The binder covers a patch of helices, strands and loops, with both nonpolar and polar side chains, on a nuclear transport factor 2 family protein from Alphaproteobacteria. It is a 122-residue nanobody that meets this surface with its CDR2 and CDR3 loops and part of its framework.

Target: MADTDKELIVATVTDYMEGIRDGDGARIAHAFYSSVNLNSLDADGNLVLTPRSALEAMANSGTLPPNCSEITHIEINNDMALVKVIIDLPTLHYHDLLTLLRLNVGWKIVSKTYTTINK

Starting design: EVQLVESGGGLVQPGGSLRLSCAASGFTFSDYVMGWFRQAPGQEREFVAWIKPDGSSTYYSDSAKGRFTISRDNAKNTVYLQMNSLKPEDTGVYFCAKLRIPENSFPMYFSWGQGTQVTVSS

Co-folded model of the target and the binder:
């Protein structure tokens, strides 16, 4: 049975979301292309490039706080997709912009840019 | 004003040992997860190890597990990496990292040191 691109994109993003929920670094790694940084700003407005391996290590170490998340937007153009995810944590929300490409090995997240909003 | 100063790198033969130190200042050291990352030329920065603020638990990459030990001394604001059984593939610049303490948030890197070179050659 052939899945639609939307179904495959959701499956990839679900690996990410459930990986951070469950502290499963392998699921996080599976969702991303191997050489991805997580892009954000520090308190001074400077660009911070966090290696994907750091997020995987934090998930596997059990240090991630309780969280849940949802996809709030999906846009698909041919072999590219934009997905917005909101992640609810105890004191703040993460707003992720994820971009995906349809690689030979499947749909993979190739960029994460995010911000946080205090509750 | 955050400062992280790594030291203890050097040239060592395969099978040798090195102990890296990272002196921290400009923040409340005992509130933060501290970690070590490494970067070989042409590669991205790779996780090695981290340690909880109180030293109660540690986590290691697969390549470090069983050979490297991370520790901290909160009275001296210093984090250490003891590296044993070194291999040529351990060669790279080792960076100390201050990780944002979860106030119920995901970790992000706040500051890096300038790094210390470790070279393992036969």
């Amino acid at each position: 049975m052939a899945d639609t691109d939307k179904e495959l994109i959701v499956a990839t993003v679900t690996d990410y979301m459930e990986g951070i929920r469950d502290g499963d670094g392998a699921r996080i790694a599976h969702a991303f292309y191997s050489s991805v940084n997580l892009n954000s700003l520090d308190a001074d407005g400077n660009l911070v490039l966090t290696p994907r391996s750091a997020l995987e290590a934090m998930a596997n170490s059990g240090t991630l706080p309780p969280n849940c998340s949802e996809i709030t937007h999906i846009e698909i153009n041919n072999d590219m997709a934009l997905v917005k995810v909101i992640i609810d944590l105890p004191t703040l929300h993460y707003h992720d912009l994820l971009t995906l490409l349809r690689l030979n090995v499947g749909w993979k997240i190739v960029s994460k840019t995010y911000t946080t909003i205090n509750k | 004003e955050v400062q992280l100063v790594e030291s203890g790198g050097g040239l060592v033969q395969p099978g040798g040992s090195l102990r890296l130190s990272c002196a921290a200042s400009g923040f409340t050291f005992s509130d933060y997860v501290m970690g070590w990352f490494r970067q070989a030329p042409g590669q991205e920065r790779e996780f090695v190890a981290w340690i909880k603020p109180d030293g109660s638990s540690t986590y290691y990459s697969d390549s470090a597990k069983g050979r490297f030990t991370i520790s901290r001394d909160n009275a001296k604001n210093t984090v250490y990496l003891q590296m044993n059984s070194l291999k040529p593939e351990d060669t790279g610049v080792y960076f100390c990292a201050k990780l944002r303490i979860p106030e119920n948030s995901f970790p992000m890197y706040f500051s890096w040191g300038q790094g210390t070179q470790v070279t393992v050659s036969s």

Residues are numbered sequentially along each chain, not by an antibody scheme, and every swap is in the binder. All structures and binding changes here are computed, and none is confirmed by measurement.

Problem 1. Does Y59V/F106V render the binder less effective at binding the target?

Solution. Yes, it is predicted to be far less effective. In CDR2, Y59 lies against target A57, N60 and S61 and hydrogen-bonds to N60. In CDR3, F106 nestles among target I20, L64, P65, I87, L89 and Y94, with a backbone hydrogen bond to Y94. Valines probably fill these spaces poorly, but the candidate has no reliable pose, and neither swap can be blamed alone.

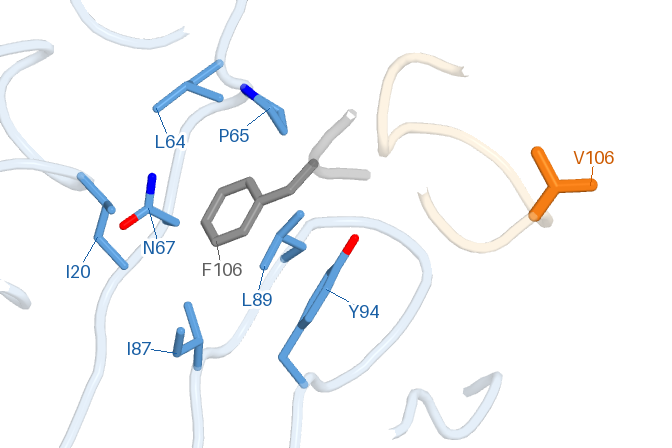
F106V overlaid on the earlier pose, with the old side chain gray, the new one orange, and target residues including I20, L64 and Y94 blue. Only one of the repeated predictions is pictured each time, with dashes for its possible hydrogen bonds; some don't hold up in repeat predictions, and the text doesn't count them.

Problem 2. Would Y59F/N104I hurt how this binder sticks to the target?

Solution. Yes, it is predicted to hurt. Phenylalanine keeps the ring of Y59 but lacks the hydroxyl, the likely partner of target N60. Isoleucine replaces a CDR3 amide resting on target P90 and T91. Either loss of polarity could matter, though the new contacts are uncertain.

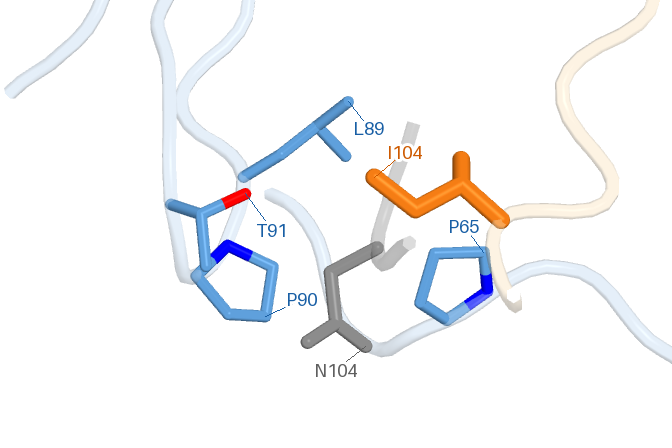
N104I beside target P65, L89, P90 and T91.

Problem 3. How does E103P/N104G alter the interaction with the target?

Solution. It leaves the predicted interaction about the same. CDR3 position 103 only grazes target T91, before and after. G104 gives up packing on target P90 and T91 for light contact with L89 and T91, while framework F37 gains target P51. Neither original side chain seems essential, but the starting design is kept.

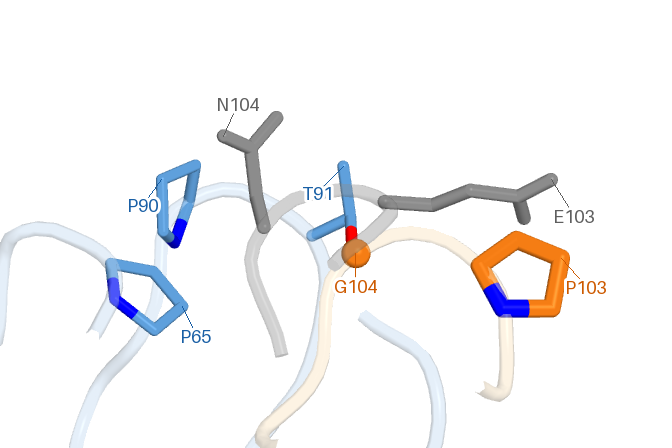
E103P/N104G near target P65, P90 and T91.

Problem 4. Compare E103N/N104V with the best design so far: which binds more tightly?

Solution. The best design so far does, by prediction. The same positions beside target P90 and T91 change, yet this candidate cannot be placed reliably. Branched valine may suit the loop less well than asparagine or glycine, although E103N could also be responsible.

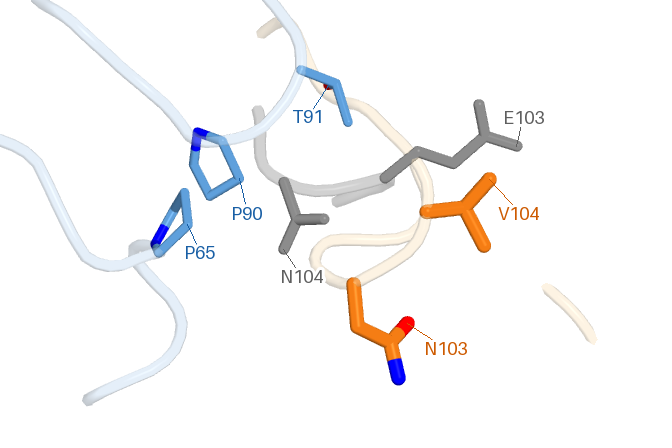
E103N/N104V overlaid on the earlier pose, with target P65, P90 and T91.

Problem 5. Could W50S/N104F weaken the interaction with the target?

Solution. Yes, it is predicted to weaken it greatly. W50 in CDR2 rests on target S61 and T63, which little serine may not reach, while phenylalanine adds bulk near target P90 and T91. Without a dependable pose, both explanations remain guesses.

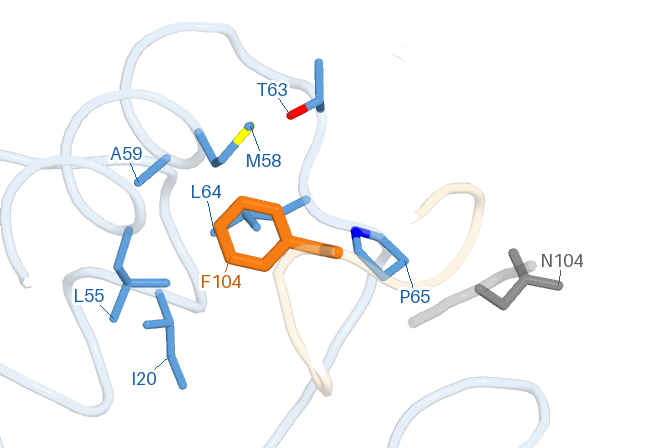
N104F overlaid on the earlier pose, with target M58, T63, L64 and P65.

Problem 6. Is N104L/F106L likely to gain or lose affinity?

Solution. It is expected to lose affinity. Leucines replace the amide beside target P90 and T91 and the ring in the target's hydrophobic pocket around I20 and L89. No trustworthy pose emerges, so contacts cannot say which swap matters.

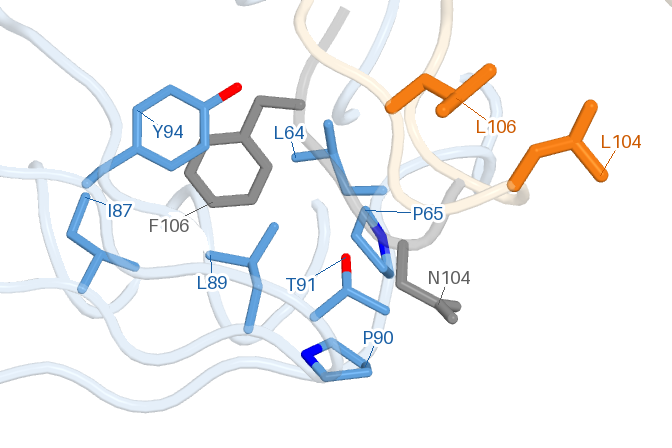
N104L/F106L overlaid on the earlier pose, with target L64, L89, P90 and Y94.

Problem 7. Does W50P/E103R make the binder less effective?

Solution. Yes, much less effective in the prediction. Proline removes the ring that meets target S61 and T63 and may distort the backbone. Arginine reverses a charge that only skims target T91. The tryptophan loss is the likelier cause, but it is not isolated, and the new pose is unresolved.

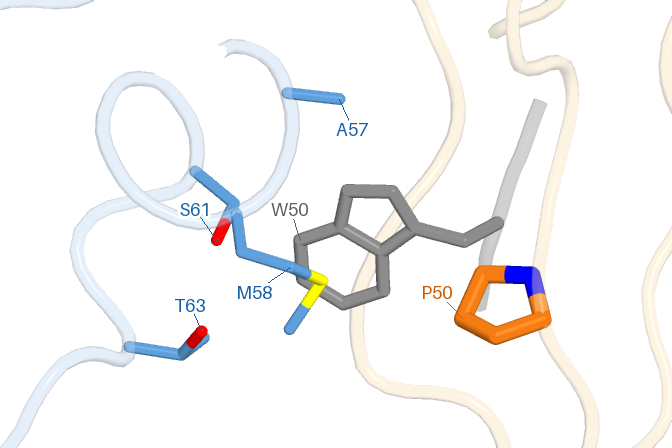
W50P beside target A57, M58, S61 and T63.

Problem 8. Would E103Y/M108W hurt the binder's hold on the target?

Solution. Yes, it is predicted to hurt. E103 brushes target T91, and M108 in CDR3 lightly touches target S40, L41, V48, T50 and Y114. Light contact need not mean room for large rings, though the candidate's placement is too uncertain to show crowding.

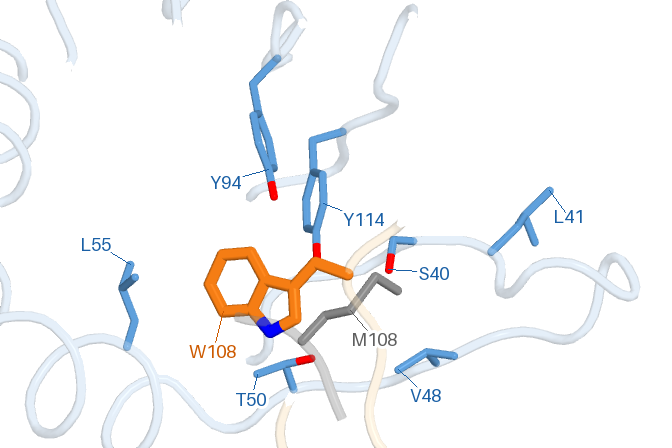
M108W overlaid on the earlier pose, with target S40, V48, T50 and Y114.

Problem 9. How does S56G/P107D alter the interaction?

Solution. The predicted interaction is greatly enhanced. In CDR3, P107 leans on target M58, whereas D107 packs against target Y94 and hydrogen-bonds to it through both side chain and backbone. Framework F37 gains target P51, and E44 gains target V36 and a backbone hydrogen bond to S35. Pairing a carboxylate with tyrosine plausibly helps. CDR2 position 56 has no steady contact either way, but glycine could contribute through loop shape. Both swaps are carried forward.

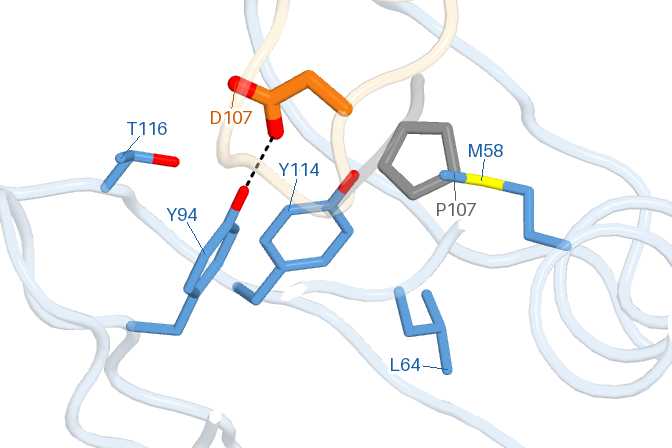
P107D with target M58, L64, Y94, Y114 and T116.

Problem 10. Which binds more tightly, the L99I/I101M candidate or the best design so far?

Solution. The candidate is predicted to. In CDR3, I101 scarcely reaches target M58 and T63, while the longer, flexible M101 settles against M58. This added nonpolar contact may explain the gain. Position 99 makes no lasting contact before or after, though an indirect effect is possible. Both swaps join the best design so far.

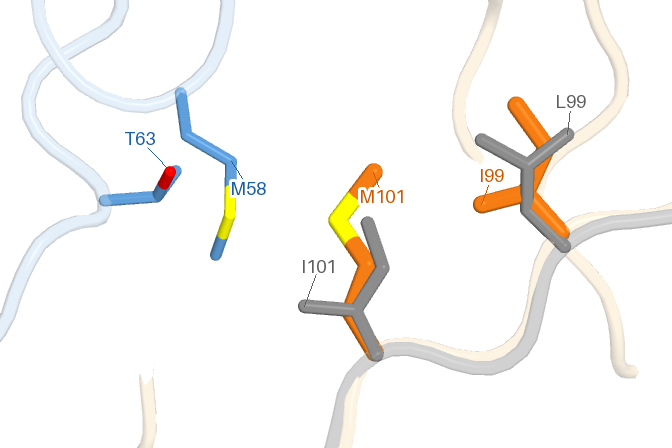
L99I/I101M with target M58 and T63.

Problem 11. Could D54S/F106L weaken the interaction?

Solution. Unlikely; predicted binding stays similar. CDR2 position 54 makes no steady contact in either form. L106 keeps the hydrophobic pocket and the backbone hydrogen bond to target Y94, losing only target N67, which F106 now touches. In this background the pocket apparently does not require a ring. The swaps are not adopted.

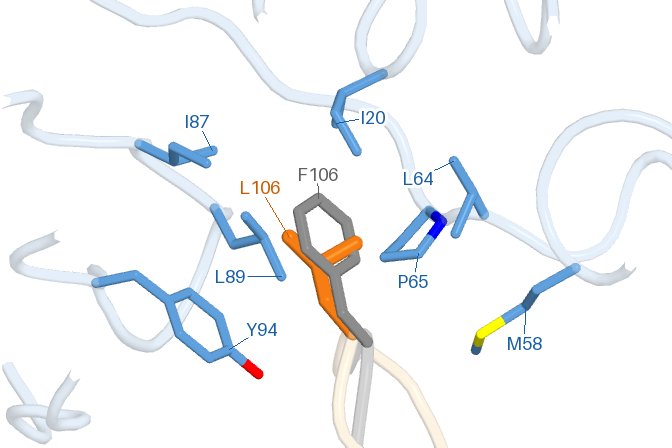
F106L among target I20, L64, P65, I87, L89 and Y94.

Problem 12. Is N104G/S105T likely to gain or lose affinity?

Solution. Likely neither; computed affinity holds. Position 104 now only skims the target around P65, L89 and T91, with or without its side chain. Serine and threonine at 105 both brush target M58, P65, L89, L92 and Y94. Such loose contacts seem to tolerate small residues, and the best design so far stands.

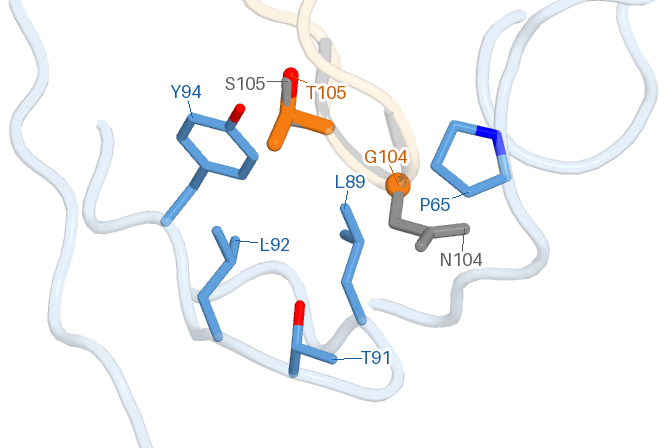
N104G/S105T near target P65, L89, T91, L92 and Y94.

Problem 13. Does Y59R/F110M render the binder less effective?

Solution. Yes, less effective as modelled. R59 still meets target N60 and S61, hydrogen-bonding to the N60 backbone, but loses A57. In CDR3, F110 covers target T50 and P51, while M110 keeps only T50. Flat rings probably cover these surfaces better than flexible chains, though each swap's share is unknown.

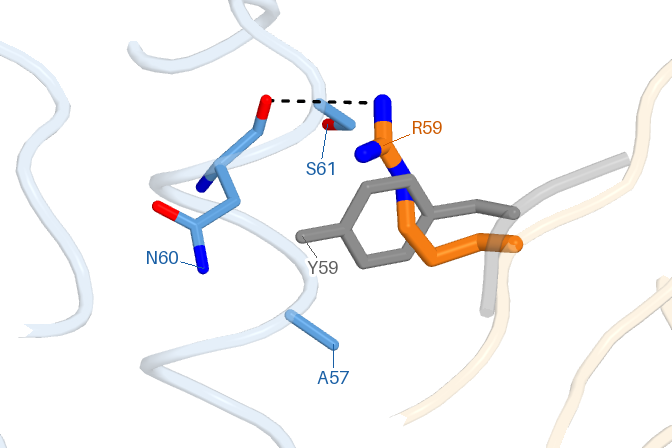
Y59R beside target A57, N60 and S61.

Problem 14. Would W50M/M108Y hurt binding?

Solution. Yes, it is predicted to hurt badly. In the best design so far, W50 lies on target A57 and M58, and M108 on target A54, L55 and M58. Each replacement retains only M58, and framework W112 loses target P51. Binder N104 gains packing on target P90 and S105 a hydrogen bond to target Y94, apparently too little to offset the reduced coverage of the helix.

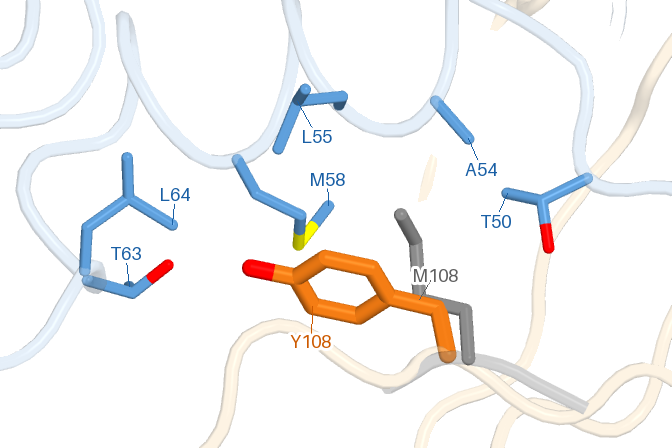
M108Y with target T50, A54, L55 and M58.

Problem 15. How does S105I/M108Y alter the interaction?

Solution. The predicted interaction is sharply diminished. Tyrosine again replaces the methionine against target A54, L55 and M58, while isoleucine enlarges a residue near target L92 and Y94. The recurrence casts suspicion on M108Y, but it is never tried alone, and this candidate has no credible pose.

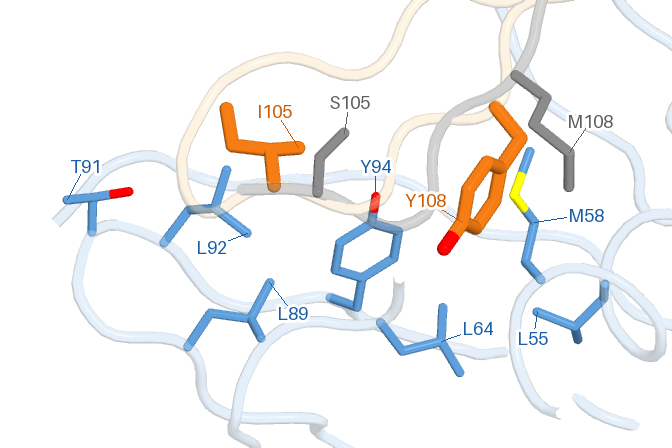
S105I/M108Y with target L55, M58, L89, L92 and Y94.

Problem 16. Compare F106Y/M108F with the best design so far: which binds more tightly?

Solution. The best design so far is predicted to. Y106 adds a hydrogen bond to target N67 but loses I87. F108 keeps target A54, L55 and M58 and adds T50, and binder D107 gains a hydrogen bond to target Y114. These contacts do not readily explain the decline; burying a hydroxyl or fitting a rigid ring may carry a cost.

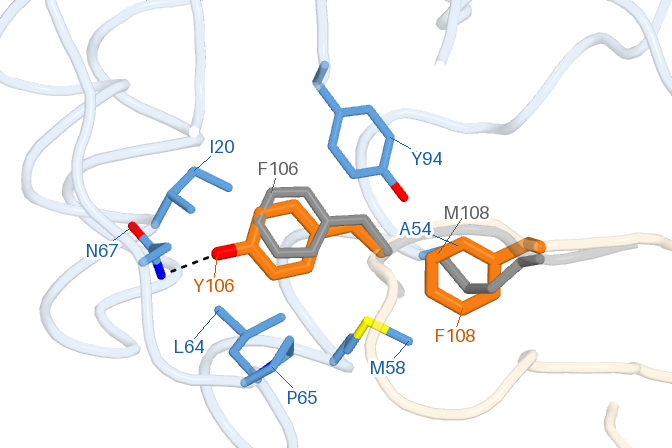
F106Y/M108F with target I20, A54, M58, N67 and Y94.

The best design overall carries S56G/L99I/I101M/P107D and is predicted to bind far better than the start, with a confidently modelled interface.

Final design: EVQLVESGGGLVQPGGSLRLSCAASGFTFSDYVMGWFRQAPGQEREFVAWIKPDGGSTYYSDSAKGRFTISRDNAKNTVYLQMNSLKPEDTGVYFCAKIRMPENSFDMYFSWGQGTQVTVSS

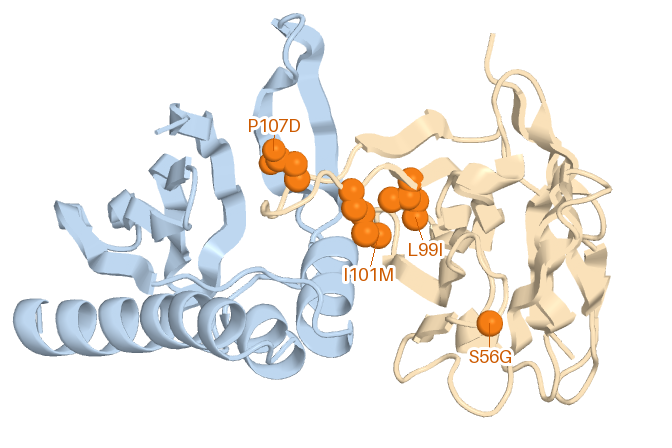
The final complex, with the target pale blue, the binder pale orange and the changed side chains as orange spheres.

The predictions favor a nonpolar residue at binder position 106, phenylalanine or, in the improved background, leucine, in the target pocket lined by I20, L64, I87 and L89. Next to it, they favor aspartate at 107 bonding to target Y94. Along the target helix from A54 to S61, they favor the binder's aromatic W50 and Y59 and flexible methionines at 101 and 108. Binder F110 covers target T50 and P51, Y109 meets target D42 and V48, and framework F37, E44, F47 and W112 complete the interface.

The predictions disfavor candidates that remove the ring at binder position 50 or 59, put an aromatic residue at 108, or place a branched or bulky nonpolar residue at 104. Because every candidate pairs two swaps, these preferences for single positions remain inferences.